# Antibody Fv variants against a Dinophyceae 4a-hydroxytetrahydrobiopterin dehydratase

The surface this antibody Fv covers on 4a-hydroxytetrahydrobiopterin dehydratase from Dinophyceae consists of the N-terminal tail, neighbouring helical faces and a short loop. The heavy chain lies mostly against the helices, and the light chain against the tail and loop.

Target sequence: MASSALRRLSGVEVSKAMGKLSPQWRLSSDSSECIHRTFQFRDFIGAFGFMSRVALVAEKADHHPNWSNVYSTVEVKLWTHDAGGLTDKDFSLASAMDKAAADTGLADGTS

Starting Fv: VH: QVQLVQSGAEVKKPGASVKVSCKASGYTFTDYALNWMRQAPGQGLEWMGWIGVWLDIATYADKFQGRVTFTLDTSISTAYMELSRLRSDDTAVYYCARARNPIFTAPALDIWGQGTLVTVSS VL: DVVMTQSPLSLPVTLGQPASISCRSSQSLVNPIGISYLHWYLQKPGQSPQLLIYEASNRASGVPDRFSGSGSGTDFTLKISRVEAEDVGVYYCMQDFRAPSTFGQGTKLEIK

All structures and effects on binding described here are computed, not measured. Binder residues carry H: or L: for the heavy or light chain, and target residues have no prefix. Numbering runs sequentially along each chain. Each design is compared with the parent, the best design up to that point.

## 1. L:R98Y

Is L:R98Y better than, worse than or the same as the starting Fv? Its predicted binding is far worse. In CDR-L3, L:R98 only grazes S3 and L6, yet with tyrosine there the Fv has no reliable placement on the target. Such marginal contacts do not explain so large a loss.

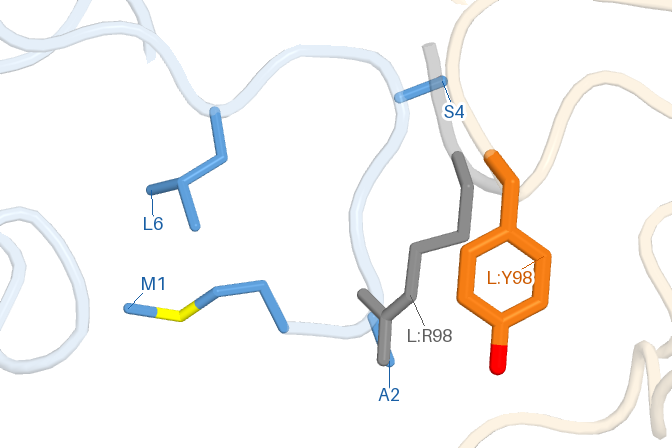
L:R98Y beside target M1, A2, S4 and L6, with the old side chain gray, the new one orange and target residues blue. Throughout, dashed lines are the polar contacts of just the one model drawn; the text counts only contacts that most of the models share.

## 2. L:I33K

Does L:I33K affect how the Fv binds? It seems to: predicted binding improves. The isoleucine in CDR-L1 hardly reaches D62, whereas lysine forms a salt bridge with E59. A long, positive side chain plausibly suits this acidic patch better than a branched hydrocarbon does. Elsewhere, H:T105 gains contact with A61. This design becomes the parent.

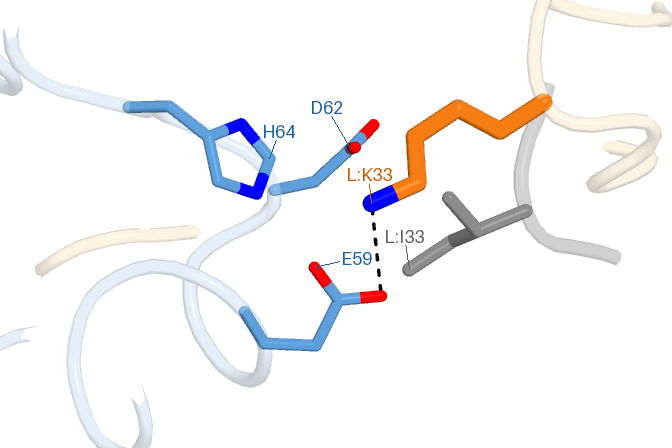
L:I33K with target E59, D62 and H64.

## 3. H:L55Y

Is H:L55Y worth synthesizing for tighter binding? No, it is expected to bind far worse. H:L55, in CDR-H2, nestles against the helix residues A17, D88 and F91. The tyrosine variant has no dependable modelled complex, which suggests that a rigid ring fits poorly in the space leucine fills.

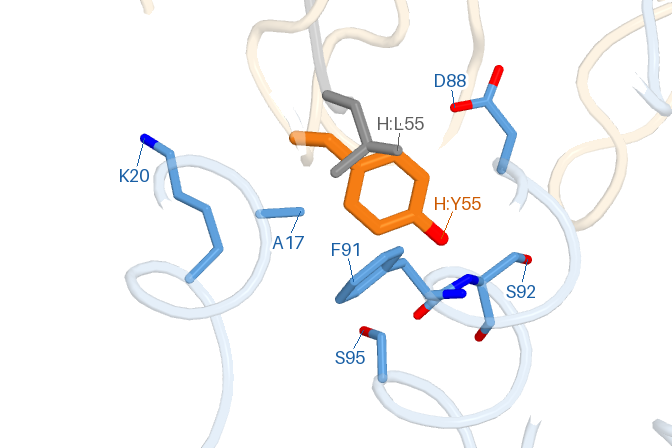
H:L55Y among target A17, K20, D88 and F91.

## 4. H:L55K

Would H:L55K count as an affinity-maturing change? No, it sharply erodes predicted affinity. Leucine's packing on A17, D88 and F91 gives way to an uncertain binding mode. Lysine is flexible and the acidic D88 is close, but burying a charge beside alanine and phenylalanine probably costs more than any pairing could repay.

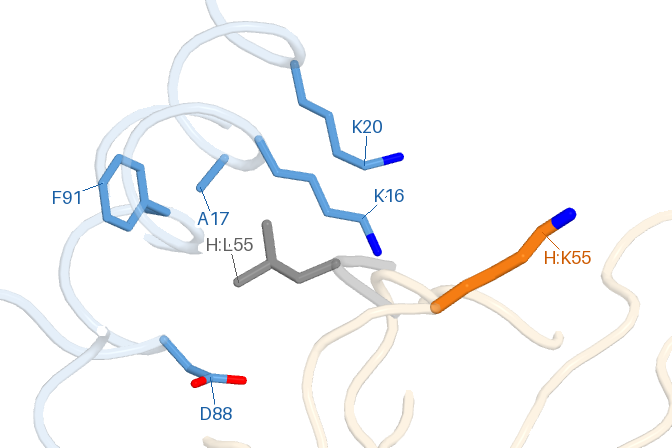
H:L55K laid onto the parent's pose, near target A17, D88 and F91.

## 5. H:L55Q/H:T59D

How does H:L55Q/H:T59D compare with the parent? It is predicted to be far worse, with no convincing bound arrangement. Glutamine brings a polar amide to leucine's site by A17 and F91. Aspartate replaces the CDR-H2 threonine that both hydrogen-bonds to R7 and rests against it. Either change could be responsible, even though an acid next to arginine looks attractive on paper.

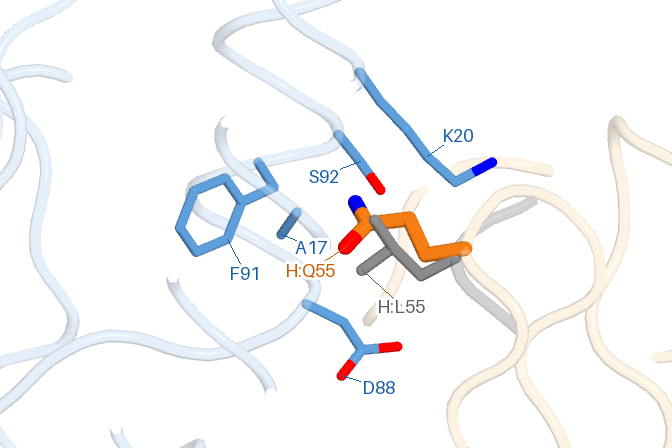
H:L55Q laid onto the parent's pose, near target A17, D88 and F91.

## 6. H:W54Y

Does H:W54Y make a difference to binding? Apparently so: modelled binding weakens. In CDR-H2, H:W54 lies across K20, F91 and S95. Tyrosine keeps the backbone hydrogen bond to K20 and adds hydrogen bonds to S95 and the K20 backbone, but it loses F91.

Farther away, H:W50 shifts its hydrogen bond from the backbone of A5 to that of S4, and H:F104 picks up K89, while H:T105 leaves A61 and L:D96 loses its backbone bond with S4. The new polar contacts do not seem to make up for tryptophan's broad nonpolar face.

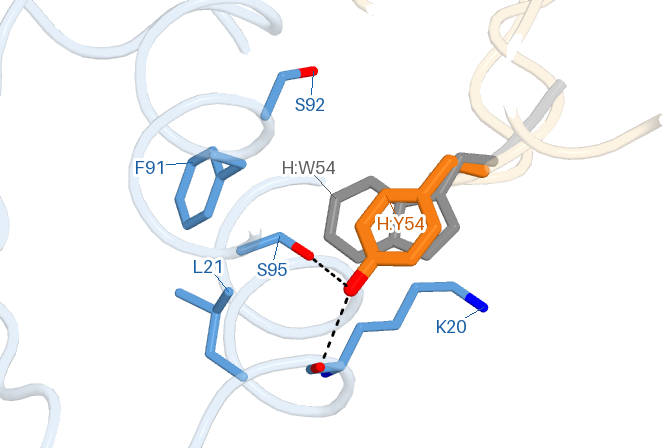
H:W54Y against target K20, L21, F91 and S95.

## 7. H:T105I

If tighter binding is the goal, is H:T105I worth making? Probably not; predicted binding looks unchanged. The CDR-H3 threonine touches A61 and D62, whereas isoleucine finds no lasting partner. Meanwhile L:K33 adds packing against E59. The threonine's contacts may contribute little, or their loss may be offset. The parent keeps H:T105.

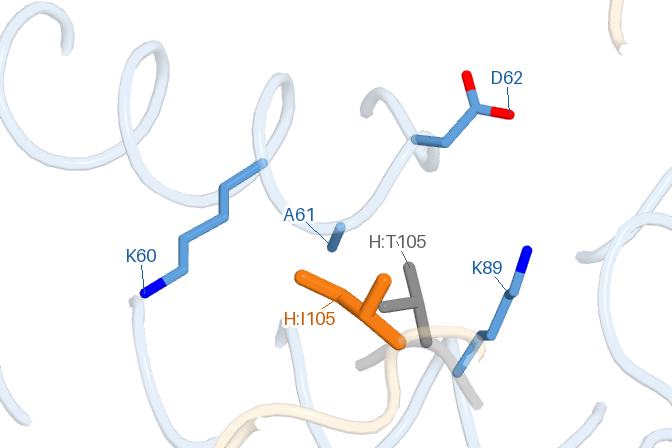
H:T105I near target K60, A61, D62 and K89.

## 8. H:W54S

Does H:W54S mature affinity? No, computed affinity falls steeply. Serine removes the ring system that covers K20, F91 and S95, and the Fv can no longer be placed with confidence. With tyrosine worse and serine far worse, this position appears to depend on a large packing surface.

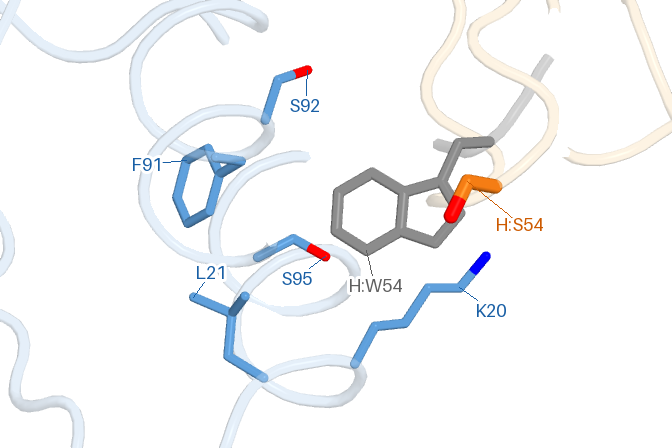
H:W54S with target K20, L21, F91 and S95.

## 9. L:D96T/L:A99L

Is L:D96T/L:A99L better, worse or the same for binding? Better, by prediction. Both changes lie in CDR-L3. L:A99 touches S4, while the longer leucine reaches A5 and R7. L:T96 gives up the backbone hydrogen bonds that L:D96 makes with S3 and S4. H:W50 also loses its contacts with A5, and L:S101 its hydrogen bond to S4.

Added nonpolar contact with the tail may outweigh the lost bonds, but neither change is tested alone. Both pass into the new parent.

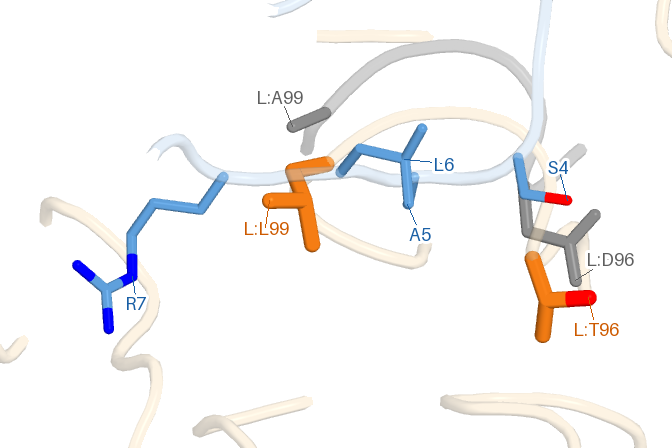
L:D96T/L:A99L along target S4, A5, L6 and R7.

## 10. L:P32S

Does L:P32S alter binding? It doesn't appear to in the prediction. The CDR-L1 proline has no consistent target contact in this parent, and serine comes to rest against M1. Chain ends are often mobile, so touching one may be worth little. Proline stays.

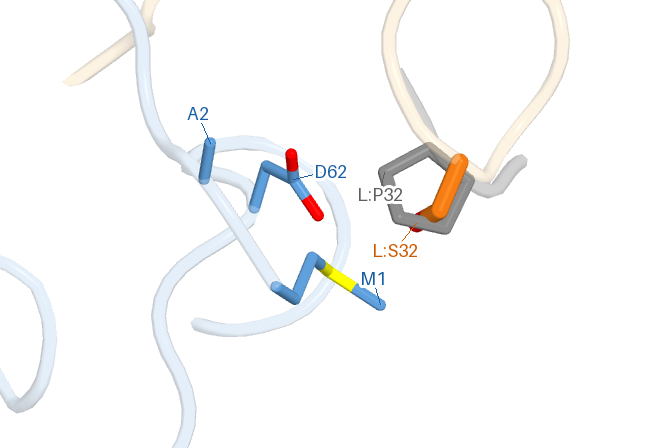
L:P32S beside target M1, A2 and D62.

## 11. H:G52V

Does H:G52V merit synthesis as a tighter binder? Likely yes: it is predicted to bind far better. Glycine at this CDR-H2 position makes no stable contact, whereas valine sits against D88. Nearby, H:W50 trades D88 for A5.

Valine probably fills a gap, and it may also stiffen the loop, since it allows fewer backbone conformations than glycine. Even a charged residue such as D88 offers carbon atoms to pack against. The change is carried forward.

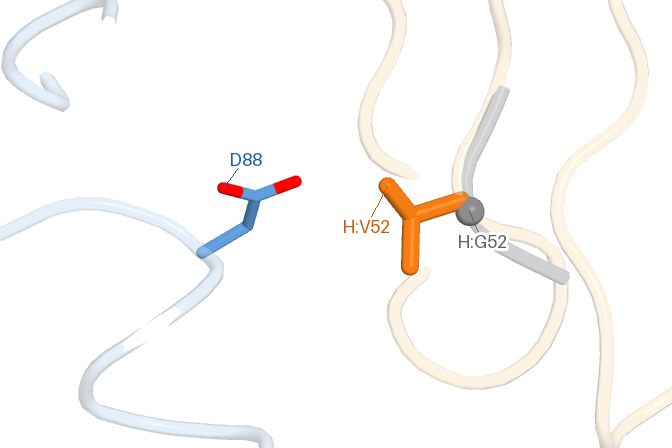
H:G52V next to target D88.

## 12. H:V52A

Would H:V52A be considered affinity maturation? No, it lowers predicted affinity. Alanine does not maintain the contact with D88. H:W54 also loses its backbone hydrogen bond to K20 and its packing on K20 and F91, although L:K33 gains packing on D62. Valine's bulk thus seems to help seat the nearby tryptophan, and the parent retains it.

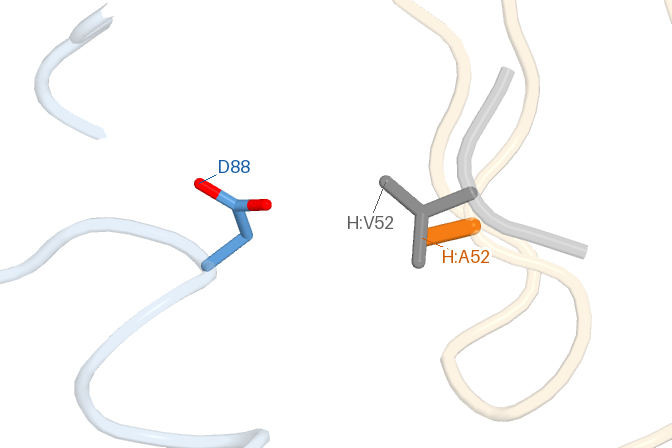
H:V52A next to target D88.

## 13. L:R98K/L:L99Y

Where does L:R98K/L:L99Y stand against the parent? Its modelled binding is worse. Lysine, like arginine, only skims the tail. Tyrosine leans on S4 where leucine meets A5, and L:F97 loses both its packing on S4 and its backbone-to-backbone hydrogen bond with A5. L:K33 adds packing on D62. The larger ring may push CDR-L3 out of step with the tail, though this pair alone cannot assign the blame.

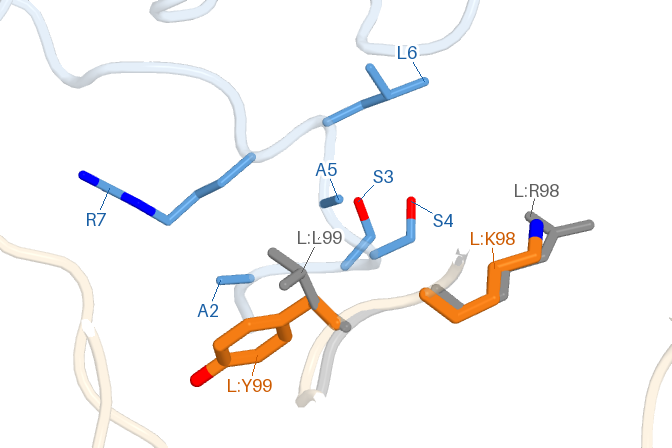
L:R98K/L:L99Y along the target from A2 to R7.

## 14. H:D56E/H:T59V

Does H:D56E/H:T59V influence binding? It seems to: predicted binding weakens greatly. In CDR-H2, glutamate keeps the backbone hydrogen bond to K16 but loses aspartate's salt bridge and packing there. Valine still touches R7 but lacks the hydroxyl to hydrogen-bond with it. Each conservative change removes a polar interaction, and their shares of the loss cannot be separated.

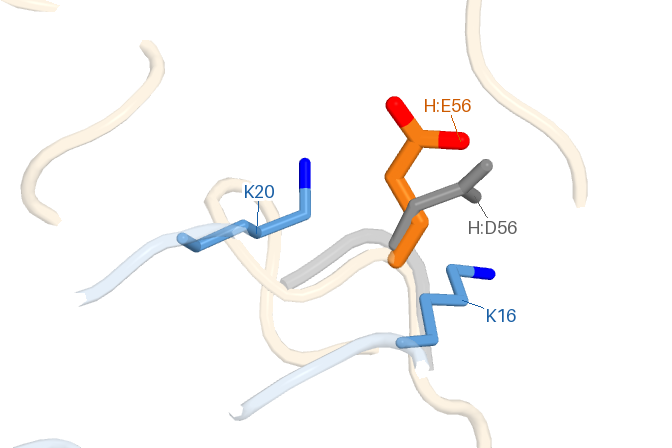
H:D56E with target K16 and K20.

## 15. L:R98K

Is L:R98K alone worth synthesizing to tighten binding? Probably not; computed binding is about the same, and the parent stands. Arginine brushes S3 and A5, and lysine just A5, so either long, positive side chain seems acceptable. This points to L:L99Y as the likely source of the loss in design 13.

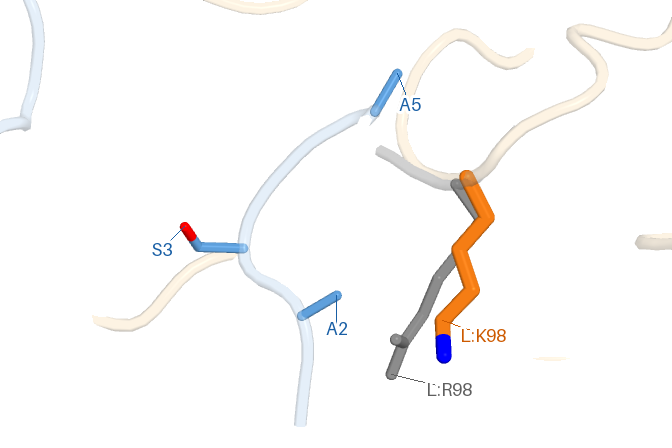
L:R98K near target A2, S3 and A5.

## 16. H:T59G

Is H:T59G an affinity-maturing change? No, expected affinity drops a long way. Threonine's hydrogen bond and packing with R7 dwindle to a glancing contact, and extra packing of L:K33 on E59 does not compensate. This single change suggests that the hold on R7 matters, and that disturbing it could have contributed in designs 5 and 14.

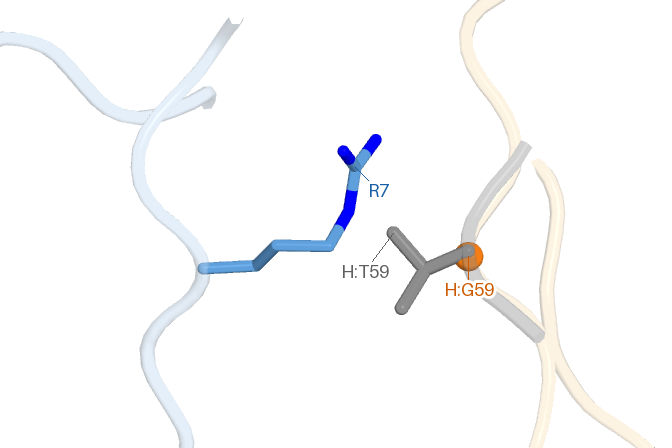
H:T59G beside target R7.

## 17. H:L55Y

On the present parent, is H:L55Y better, worse or the same? It is predicted to be far worse, as in design 3. This time there are contacts to inspect. Tyrosine keeps leucine's packing on A17, K20 and F91 and hydrogen-bonds to the F91 backbone, but loses D88. Next door, H:W54 loses its backbone bond to K20 and its packing on F91 and S95. The ring apparently fits only at its neighbour's expense, and leucine stays.

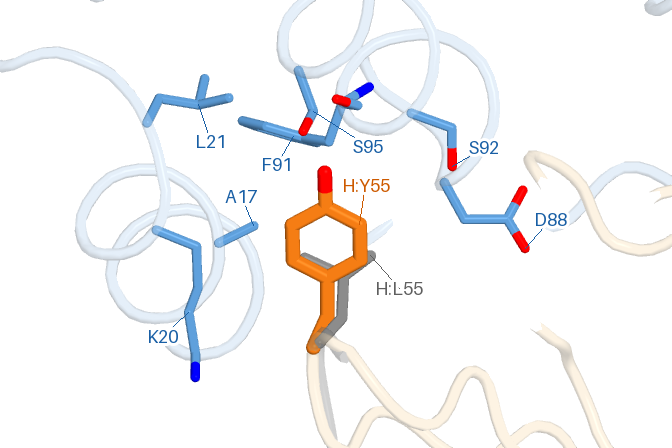
H:L55Y among target A17, K20, D88, F91 and S95.

## What this target wants from a binder

The best overall is design 11, which carries H:G52V/L:I33K/L:D96T/L:A99L. It is predicted to bind far better than the starting Fv, and its interface is modelled with confidence.

Final Fv: VH: QVQLVQSGAEVKKPGASVKVSCKASGYTFTDYALNWMRQAPGQGLEWMGWIVVWLDIATYADKFQGRVTFTLDTSISTAYMELSRLRSDDTAVYYCARARNPIFTAPALDIWGQGTLVTVSS VL: DVVMTQSPLSLPVTLGQPASISCRSSQSLVNPKGISYLHWYLQKPGQSPQLLIYEASNRASGVPDRFSGSGSGTDFTLKISRVEAEDVGVYYCMQTFRLPSTFGQGTKLEIK

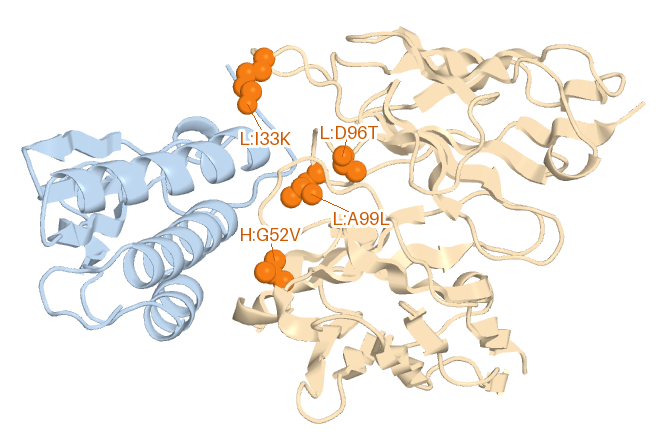
The whole final complex, with the target pale blue, the binder pale orange and side chains that differ from the start as orange spheres.

The predictions favor a closely fitted CDR-H2 as the core of the interface. It needs a branched nonpolar side chain at H:V52 against D88, a broad aromatic at H:W54 across K20, L21, F91 and S95, and leucine's size and nonpolar character at H:L55. H:T59 supplies both a hydroxyl and packing for R7. The H:D56 salt bridge to K16 also looks worth keeping, although no design isolates it.

In the light chain, they favor a positive charge at L:K33 facing E59 and D62, and an aliphatic L:L99 against A5, together with L:T96. L:P32S, L:R98K and H:T105I make little predicted difference.

The changes they disfavor are shrinking H:V52, H:W54 or H:T59, putting a charge or a ring at H:L55, and introducing tyrosine at L:R98 or, probably, L:L99. On the helical face, a new hydrogen bond appears to be a poor trade for lost packing between H:W54 and F91.